# Editing a nanobody against a HicB-like antitoxin

The target was the HicB-like antitoxin of toxin-antitoxin system domain-containing protein from Faecalibaculum.

Target sequence: MTYQYPAAVFETEDGWTAVFPDLDGLTVSAATMEGLMEACREDMQAFLFAQKAQGAPLPQASGDITAQDVIRRYSLPYASGNMEEITVEA

Starting nanobody (VHH) sequence: QLQLVESGGGLVQAGGSLRLSCTASGSLKVGGWFRQGPGKEREFVAVIMYQKNRHYYVDSVKGRFTISRDNAKNTLYLQMNSLKSEDTAVYYCAAPDWAVDALRYWGKGTRVTVSS

Predicted structure:
């Protein structure tokens, strides 16, 4: 099965950070963009496993959310960012 | 392939404590404990994520059980305190295998018997 969720991606002083608005604010950081994408897939899979283990419904992916929406929702210290779709097989 | 081995089960009197361990053959980002009591379906007990040590428990064990992990040893723990007879079950740990498209791996289980 394939799962897909948007993440807001921000460049930081030490690398990159991603925040998933549909996964309870799951936050992932890495030194490079390539490392960030791999870590996002792994941490997303971990979140989905935990949801399934609890018998909780899987969250619905947001369709129209912007990075500014995510900054506002979580009071993030970033001026701007980009939305990325993260896809995992599970 | 990922292998999981549980240990630490045994016979304990009600009110007592046990600590279960689950050693994985590789690195884990998430892992959980499940249990199956006599004549019952397997049920969720606790799960922990690598990310910020997020952890969740079934309501019946909240305040009594604590899930934790030791990253250096690839090991998950379940500290079980104030045990009750209804906690009698075979306890299993489980985790996804990132290399094989999220197949769910289970250990052989470790038996916990709580006597009154």
């Amino acid at each position: 099965m394939t799962y897909q969720y948007p993440a807001a991606v921000f460049e930081t002083e030490d690398g990159w950070t991603a925040v998933f608005p549909d996964l309870d604010g799951l936050t992932v950081s890495a030194a490079t963009m390539e490392g960030l994408m791999e870590a996002c897939r792994e941490d997303m899979q971990a979140f989905l496993f935990a949801q399934k283990a609890q018998g909780a419904p899987l969250p619905q992916a947001s369709g129209d959310i912007t990075a500014q929406d995510v900054i506002r929702r979580y009071s993030l210290p970033y001026a701007s960012g980009n939305m990325e779709e993260i896809t995992v097989e599970a | 392939q990922l292998q999981l081995v549980e240990s630490g089960g045994g016979l304990v009197q009600a009110g007592g404590s046990l600590r279960l361990s689950c050693t994985a053959s590789g690195s884990l980002k998430v892992g959980g404990w499940f249990r199956q009591g006599p004549g019952k379906e397997r049920e969720f007990v606790a799960v922990i994520m690598y990310q910020k040590n997020r952890h969740y428990y079934v309501d019946s064990v909240k305040g009594r059980f604590t899930i934790s992990r030791d990253n250096a040893k690839n090991t998950l723990y379940l500290q079980m305190n104030s045990l009750k007879s209804e906690d009698t079950a075979v306890y299993y740990c489980a985790a996804p295998d990132w290399a094989v498209d999220a197949l769910r791996y289970w250990g052989k289980g470790t038996r916990v018997t709580v006597s009154s």

Every structure and every effect on binding described here was computed, and none was measured.

Candidate 1. Q51I with R104Y likely made the nanobody a looser binder than the starting design, according to the prediction. The binder's Q51 had only grazed target D43, and its R104 had no consistent partner. The edited nanobody could not be placed on the target with confidence, so there were no new contacts to explain the loss. Both edits made the binder's surface more hydrophobic, but their effects could not be separated. Neither was kept.

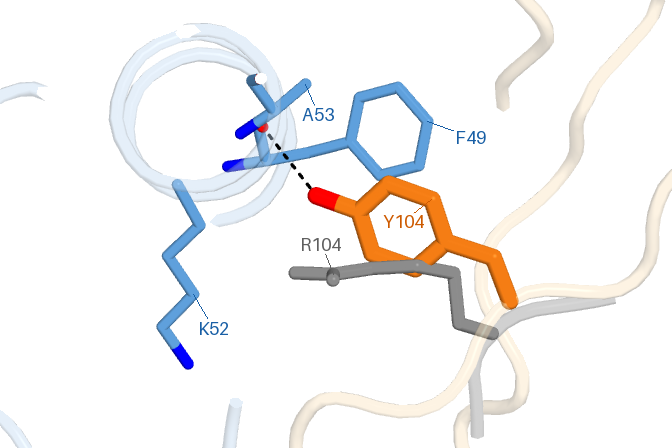
The R104Y edit, with the old side chain in gray, the new one in orange, and target residues F49, K52 and A53 in blue. Throughout, dashed lines are the polar contacts of just the one model drawn; some don't hold up in repeat predictions, and the text doesn't count them.

Candidate 2. Q51L yielded a binder expected to grip the target less firmly than the starting design. Leucine is close to glutamine in size but has no amide for hydrogen bonding, so it may have been a poor neighbor for the charged target D43, which glutamine had lightly touched. With no reliable pose for the variant, that remained an inference. The starting design stayed in place.

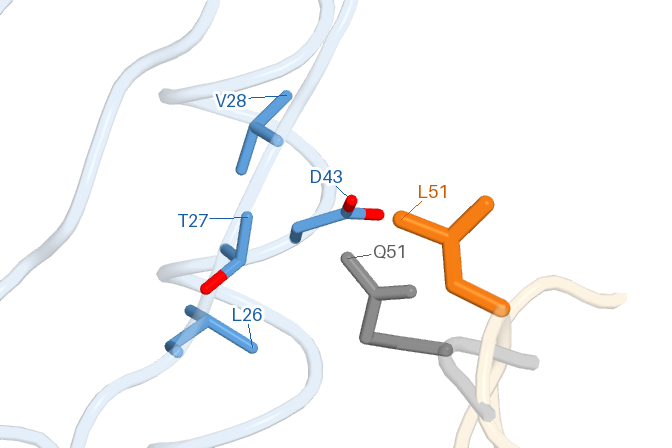
Q51L, with the variant laid onto the earlier design's pose, beside target L26, T27, V28 and D43.

Candidate 3. V30L with D101L was worth a look, because the pair impaired predicted binding relative to the starting design. The binder's V30 had rested against A46 and F49 on a target helix, while its D101 lay against the similarly charged target E89. Removing that repulsion might have been expected to help, yet the variant had no dependable pose. Either leucine may have fitted badly, and both were dropped.

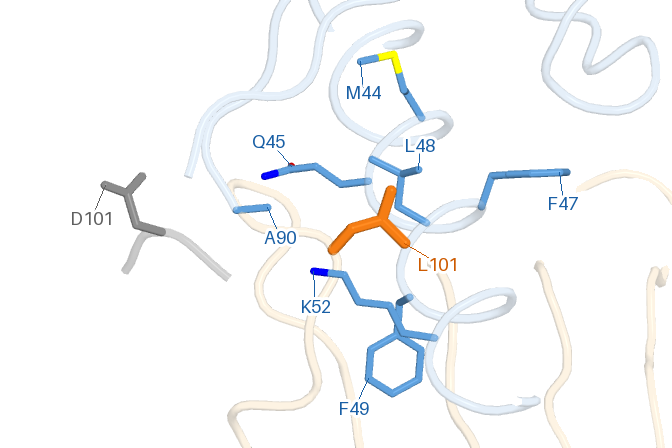
D101L, with the variant laid onto the earlier design's pose, among target residues including Q45, L48, F49 and A90.

Candidate 4. Due to G32Y, R54S and W98F, the modelled interaction was undermined. In the starting design, the binder's G32 had just reached target F49, its R54 had formed a salt bridge with target D24, and its W98 had leaned on target Q45. No trustworthy pose emerged after the edits. Crowding by the tyrosine, loss of the positive charge and the smaller ring at position 98 were all plausible causes. None of the edits went forward.

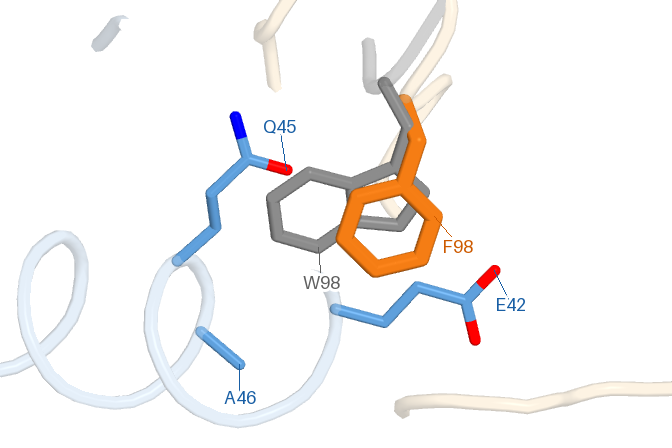
W98F, shown with target E42, Q45 and A46.

Candidate 5. V30S with P96F, compared with the starting design, was predicted to reduce affinity sharply. The binder's V30 and P96 had both lain against target F49, giving its ring compact, nonpolar neighbors. Serine offers less hydrophobic surface than valine, while phenylalanine is much bulkier than proline and does not restrain the backbone as proline does. Either change could have disrupted this patch, but the variant's placement was too uncertain to tell. The starting design remained the best design so far.

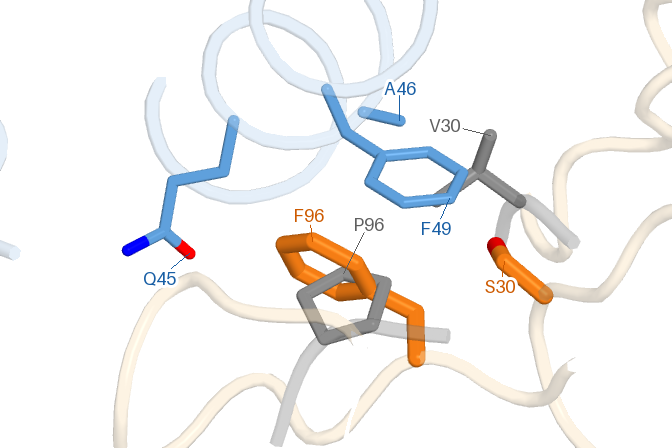
P96F and V30S, shown with target Q45, A46 and F49.

Candidate 6. Q51N with D101S likely made the nanobody a tighter binder than the starting design, as modelled. Where the binder's D101 had faced the negative charge of target E89, the small, neutral S101 touched target A90 and hydrogen bonded to its backbone. The binder's N51 had no consistent partner, but the neighboring K52 now lay against target L26 and D43 and formed a salt bridge with the latter. The binder's K29 lost its packing against target E42. Relief of charge repulsion was a reasonable explanation, although neither edit was tested alone. Both were carried forward.

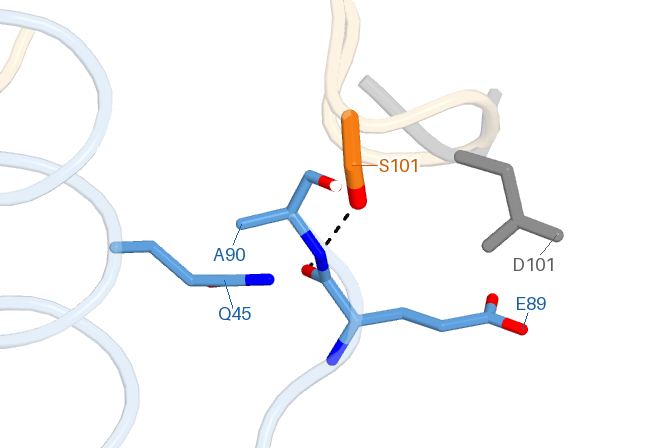
D101S, with the old binder laid onto the new pose, beside target Q45, E89 and A90.

Candidate 7. P96F yielded a binder predicted to grip the target far less firmly than the best design so far. The binder's proline had sat against target F49, and with phenylalanine there the nanobody had no convincing pose. This time the edit came alone, so it was enough to cause a large loss without V30S. The site may have needed proline's compact shape or its rigidity, and P96 was retained.

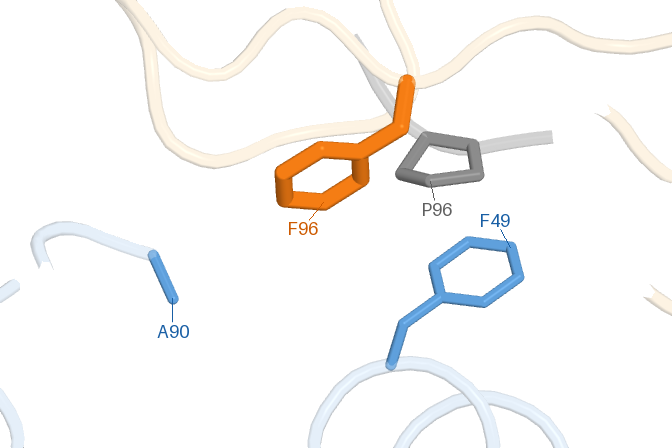
P96F, shown with target F49 and A90.

Candidate 8. K52S was worth a look, because it improved predicted binding over the best design so far. The lysine had touched target L26, hydrogen bonded to the backbone of target T27 and formed a salt bridge with target D43, whereas serine merely brushed L26. In exchange, the binder's N51 settled against target D43 with a hydrogen bond, and its M49 reached target A50. A shorter side chain may have let its neighbors fit better, outweighing the lost salt bridge. K52S was kept.

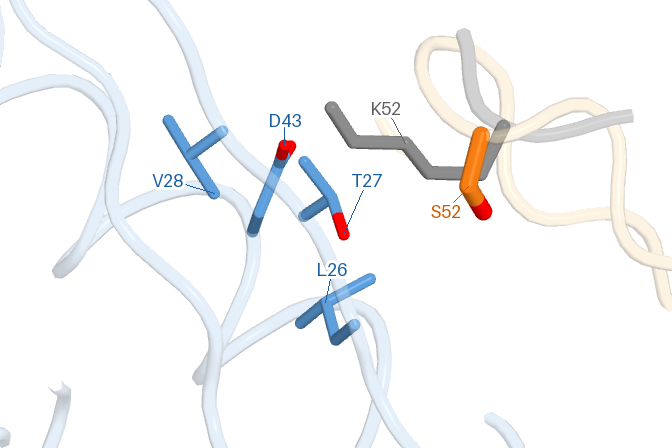
K52S, shown with target L26, T27, V28 and D43.

Candidate 9. Due to Y50A, the computed interaction was severely undermined. The binder's Y50 had made no lasting contact with the target, and the alanine gained a hydrogen bond from its backbone to target D43. The binder's N51 also gained contacts with target A39 and D43. However, its V30 came away from target F49, its M49 left target A50, and its F34 moved from target A53 to F49. With these neighbors, the new polar contacts may have cost too much hydrophobic packing. The edit was set aside.

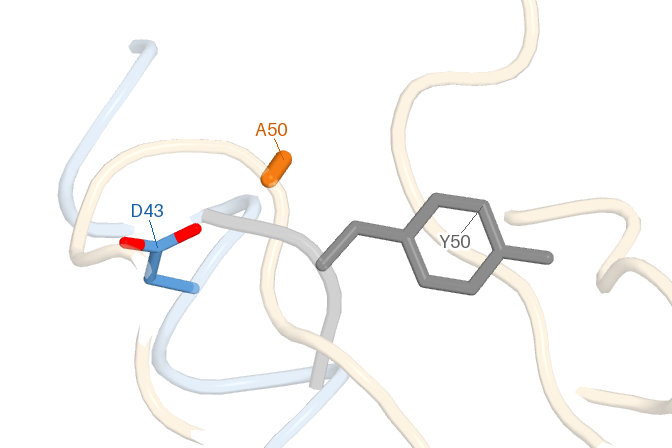
Y50A, shown with target D43.

Candidate 10. P96F, now tried in the design carrying K52S, was predicted to reduce affinity greatly. Here a pose was available to inspect: the phenylalanine gave up proline's contact with target F49 and only skimmed target Q45. The binder's N51 gained contacts, but its M49 lost target A50 and its Y56 lost target Q54. The larger ring thus appeared to disturb the interface without packing against F49 itself. The best design so far was unchanged.

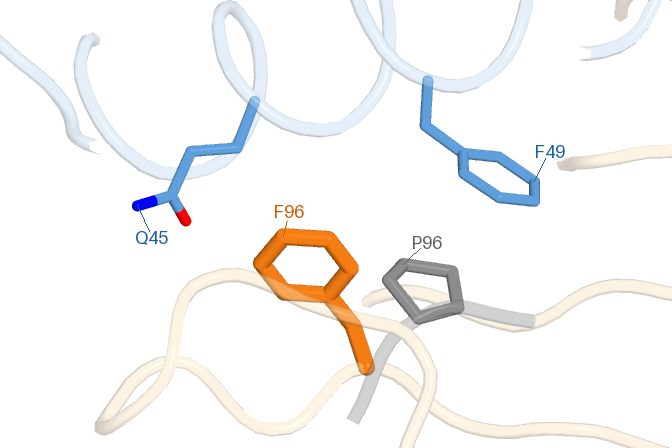
P96F, shown with target Q45 and F49.

Candidate 11. G31L, M49L and Y50A together likely made the nanobody a tighter binder than the best design so far, by the prediction. The pose shifted. The binder's L31 lay against target F49, where glycine had offered no stable contact, and its F34 moved from target A53 to that same ring, while its V30 let go of target A46 and F49. The binder's L49 kept methionine's contacts with target A46 and F47 and traded target A50 for L26 and D43. The backbone of the binder's A50 again hydrogen bonded to target D43, and its N51 reached target A39 and E42. Since Y50A alone had been very costly, the leucines may have supplied the packing that this arrangement needed. An edit's value could evidently depend on its neighbors, and all three were carried forward.

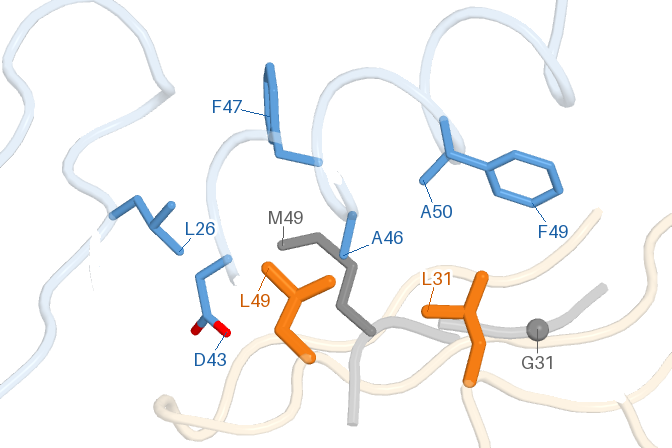
M49L and G31L, shown with target L26, D43, A46, F47, F49 and A50.

Candidate 12. N53G yielded a binder expected to grip the target more firmly than the best design so far. Neither asparagine nor glycine made a lasting contact there, so the effect was probably indirect. On either side, the binder's S52 gained packing against target L26 and its R54 against target D24, although R54 lost a hydrogen bond to the backbone of target G25. Glycine allows backbone angles that other residues disfavor, which may have let the loop settle closer to the target. The edit was kept.

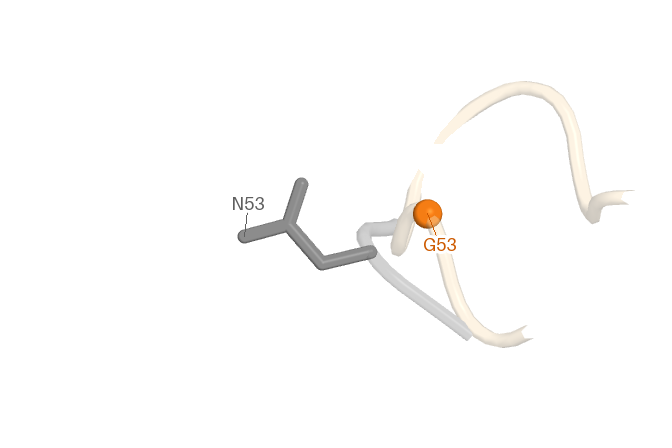
N53G, with no target residue close enough to be drawn.

Candidate 13. S52V with R54E was worth a look, because the pair badly impaired predicted binding. The binder's S52 had touched target L26 and hydrogen bonded to target D43 through both backbone and side chain. Its R54 had bonded to the backbone of target L23 and D24 and lain along D24 and L26. Valine removed the hydroxyl, and glutamate put a negative charge where arginine had met the acidic D24. Either could explain the loss, though the variant had no reliable pose in which to check. Both edits were discarded.

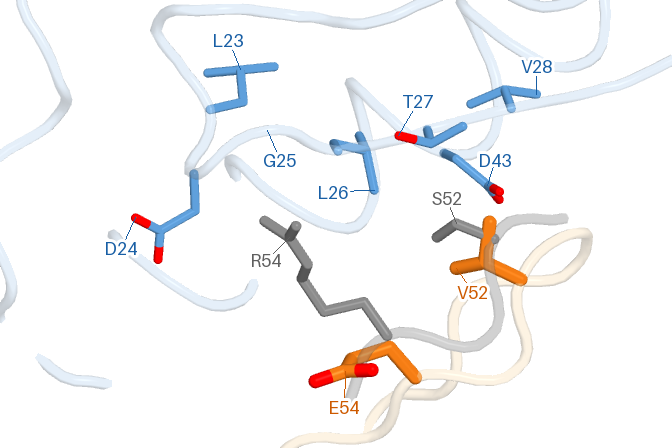
S52V and R54E, shown with target L23 through V28 and D43.

Candidate 14. Due to W98T, the modelled interaction was weakened relative to the best design so far. The binder's tryptophan had spread across Q45, A46 and F49 on the target helix, while threonine made no persistent contact. The binder's V100 picked up target Q45 and its V47 picked up target A50, but its S52 came away from target L26. These small side chains apparently could not make up for the broad indole ring, and W98 stayed.

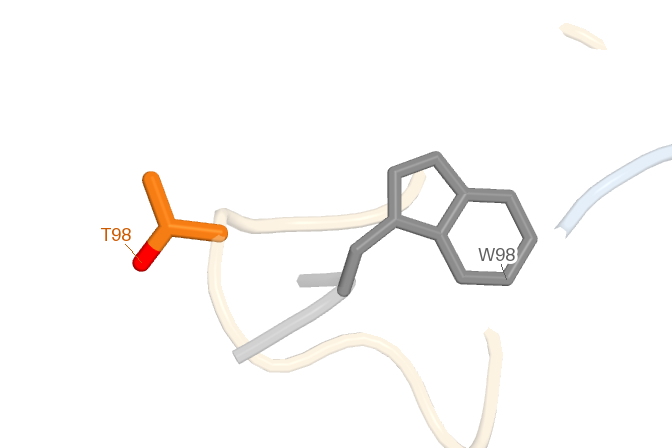
W98T, with the old binder laid onto the new pose and no target residue near enough to be drawn.

Candidate 15. K29D with R54Q, compared with the best design so far, was predicted to reduce affinity by a wide margin. The binder's K29 had formed a salt bridge with target E42, and aspartate put a like charge there instead. The binder's Q54 still touched target L26 and bonded to the backbone of target T27, but lacked arginine's hold on target L23 and D24. Packing was also lost between binder S52 and target L26, and between binder W98 and target F49. Both edits removed positive charge facing acidic residues, a likely cause, though their shares were unknown. Neither was adopted.

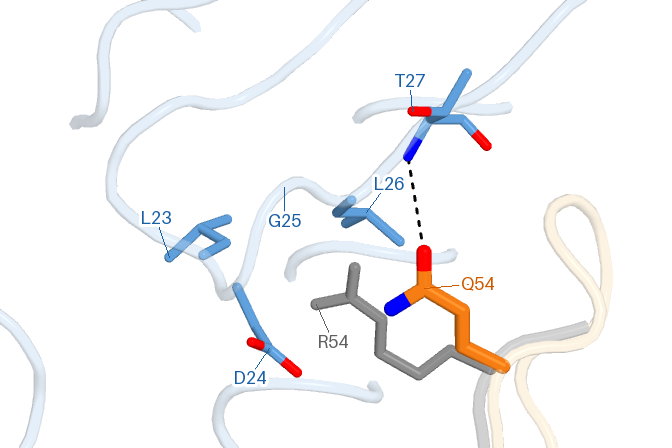
R54Q, shown with target L23, D24, G25, L26 and T27.

Candidate 16. N51Y with H55T likely made the nanobody a tighter binder than the best design so far, as computed. The binder's Y51 gave up asparagine's side-chain hydrogen bonds to target A39, E42 and D43, but kept the backbone bond to D43 and packed across target V28, A39, E42 and D43. Binder position 55 had no regular contact before or after. Elsewhere, the binder's Y56 gained target Q54, and its W98 exchanged target F49 for E42. The ring's wider coverage may have outweighed the lost bonds, although an indirect contribution from T55 could not be excluded. Both edits were kept.

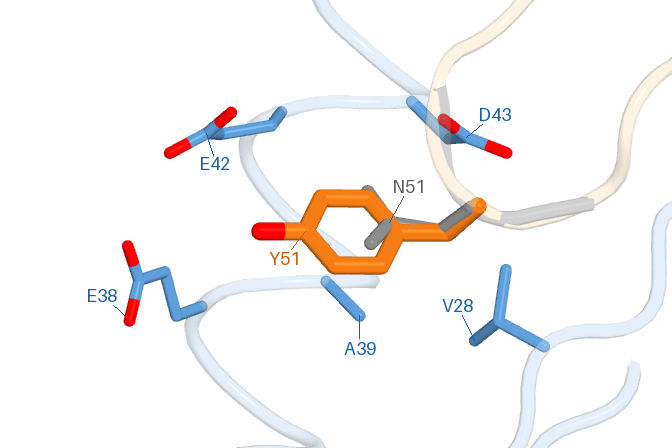
N51Y, shown with target V28, E38, A39, E42 and D43.

Candidate 16 was the best design overall, with a confidently modelled interface and far better predicted binding than the starting nanobody. It differed from the start by G31L, M49L, Y50A, Q51Y, K52S, N53G, H55T and D101S.

Final sequence: QLQLVESGGGLVQAGGSLRLSCTASGSLKVLGWFRQGPGKEREFVAVILAYSGRTYYVDSVKGRFTISRDNAKNTLYLQMNSLKSEDTAVYYCAAPDWAVSALRYWGKGTRVTVSS

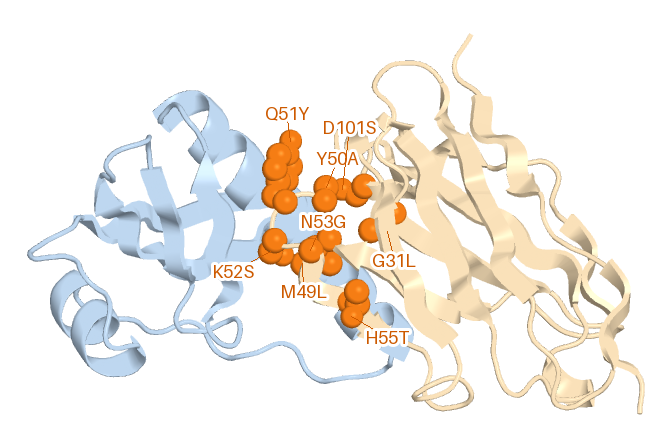
The whole final complex, with the target in pale blue, the binder in pale orange, and the side chains that differ from the start as orange spheres.

The predictions favored a binder that covered the target's helical surface with hydrophobic side chains. Target F49 was surrounded by the binder's L31, F34, V47 and L103, while the binder's L49 spanned target L26, D43, A46 and F47. The large ring of binder W98 lay over target E42, Q45 and A46, and the aromatic binder residues F44 and Y56 covered the region around target Q54.

Around target D43, the predictions favored a close-fitting loop, with backbone hydrogen bonds from binder positions 50 to 52. That loop did best with tyrosine at 51 (introduced with T55), a small, polar serine at 52 and glycine at 53. Alanine at 50 was favored only alongside the leucines at 31 and 49. The target's acidic edges suited positive residues, with binder K29 facing target E42 and binder R54 holding the target loop at L23 and D24. Near target E89 and A90, the preferred designs had a neutral serine at binder position 101.

The clearest change to avoid was phenylalanine in place of the binder's P96, which fared far worse in every setting tried. The predictions also went against threonine at 98 and, in the starting design, aliphatic side chains at 51. Candidates that replaced R54 or V30, or made position 29 acidic, all lost predicted affinity, although those changes were only tested in combination with others.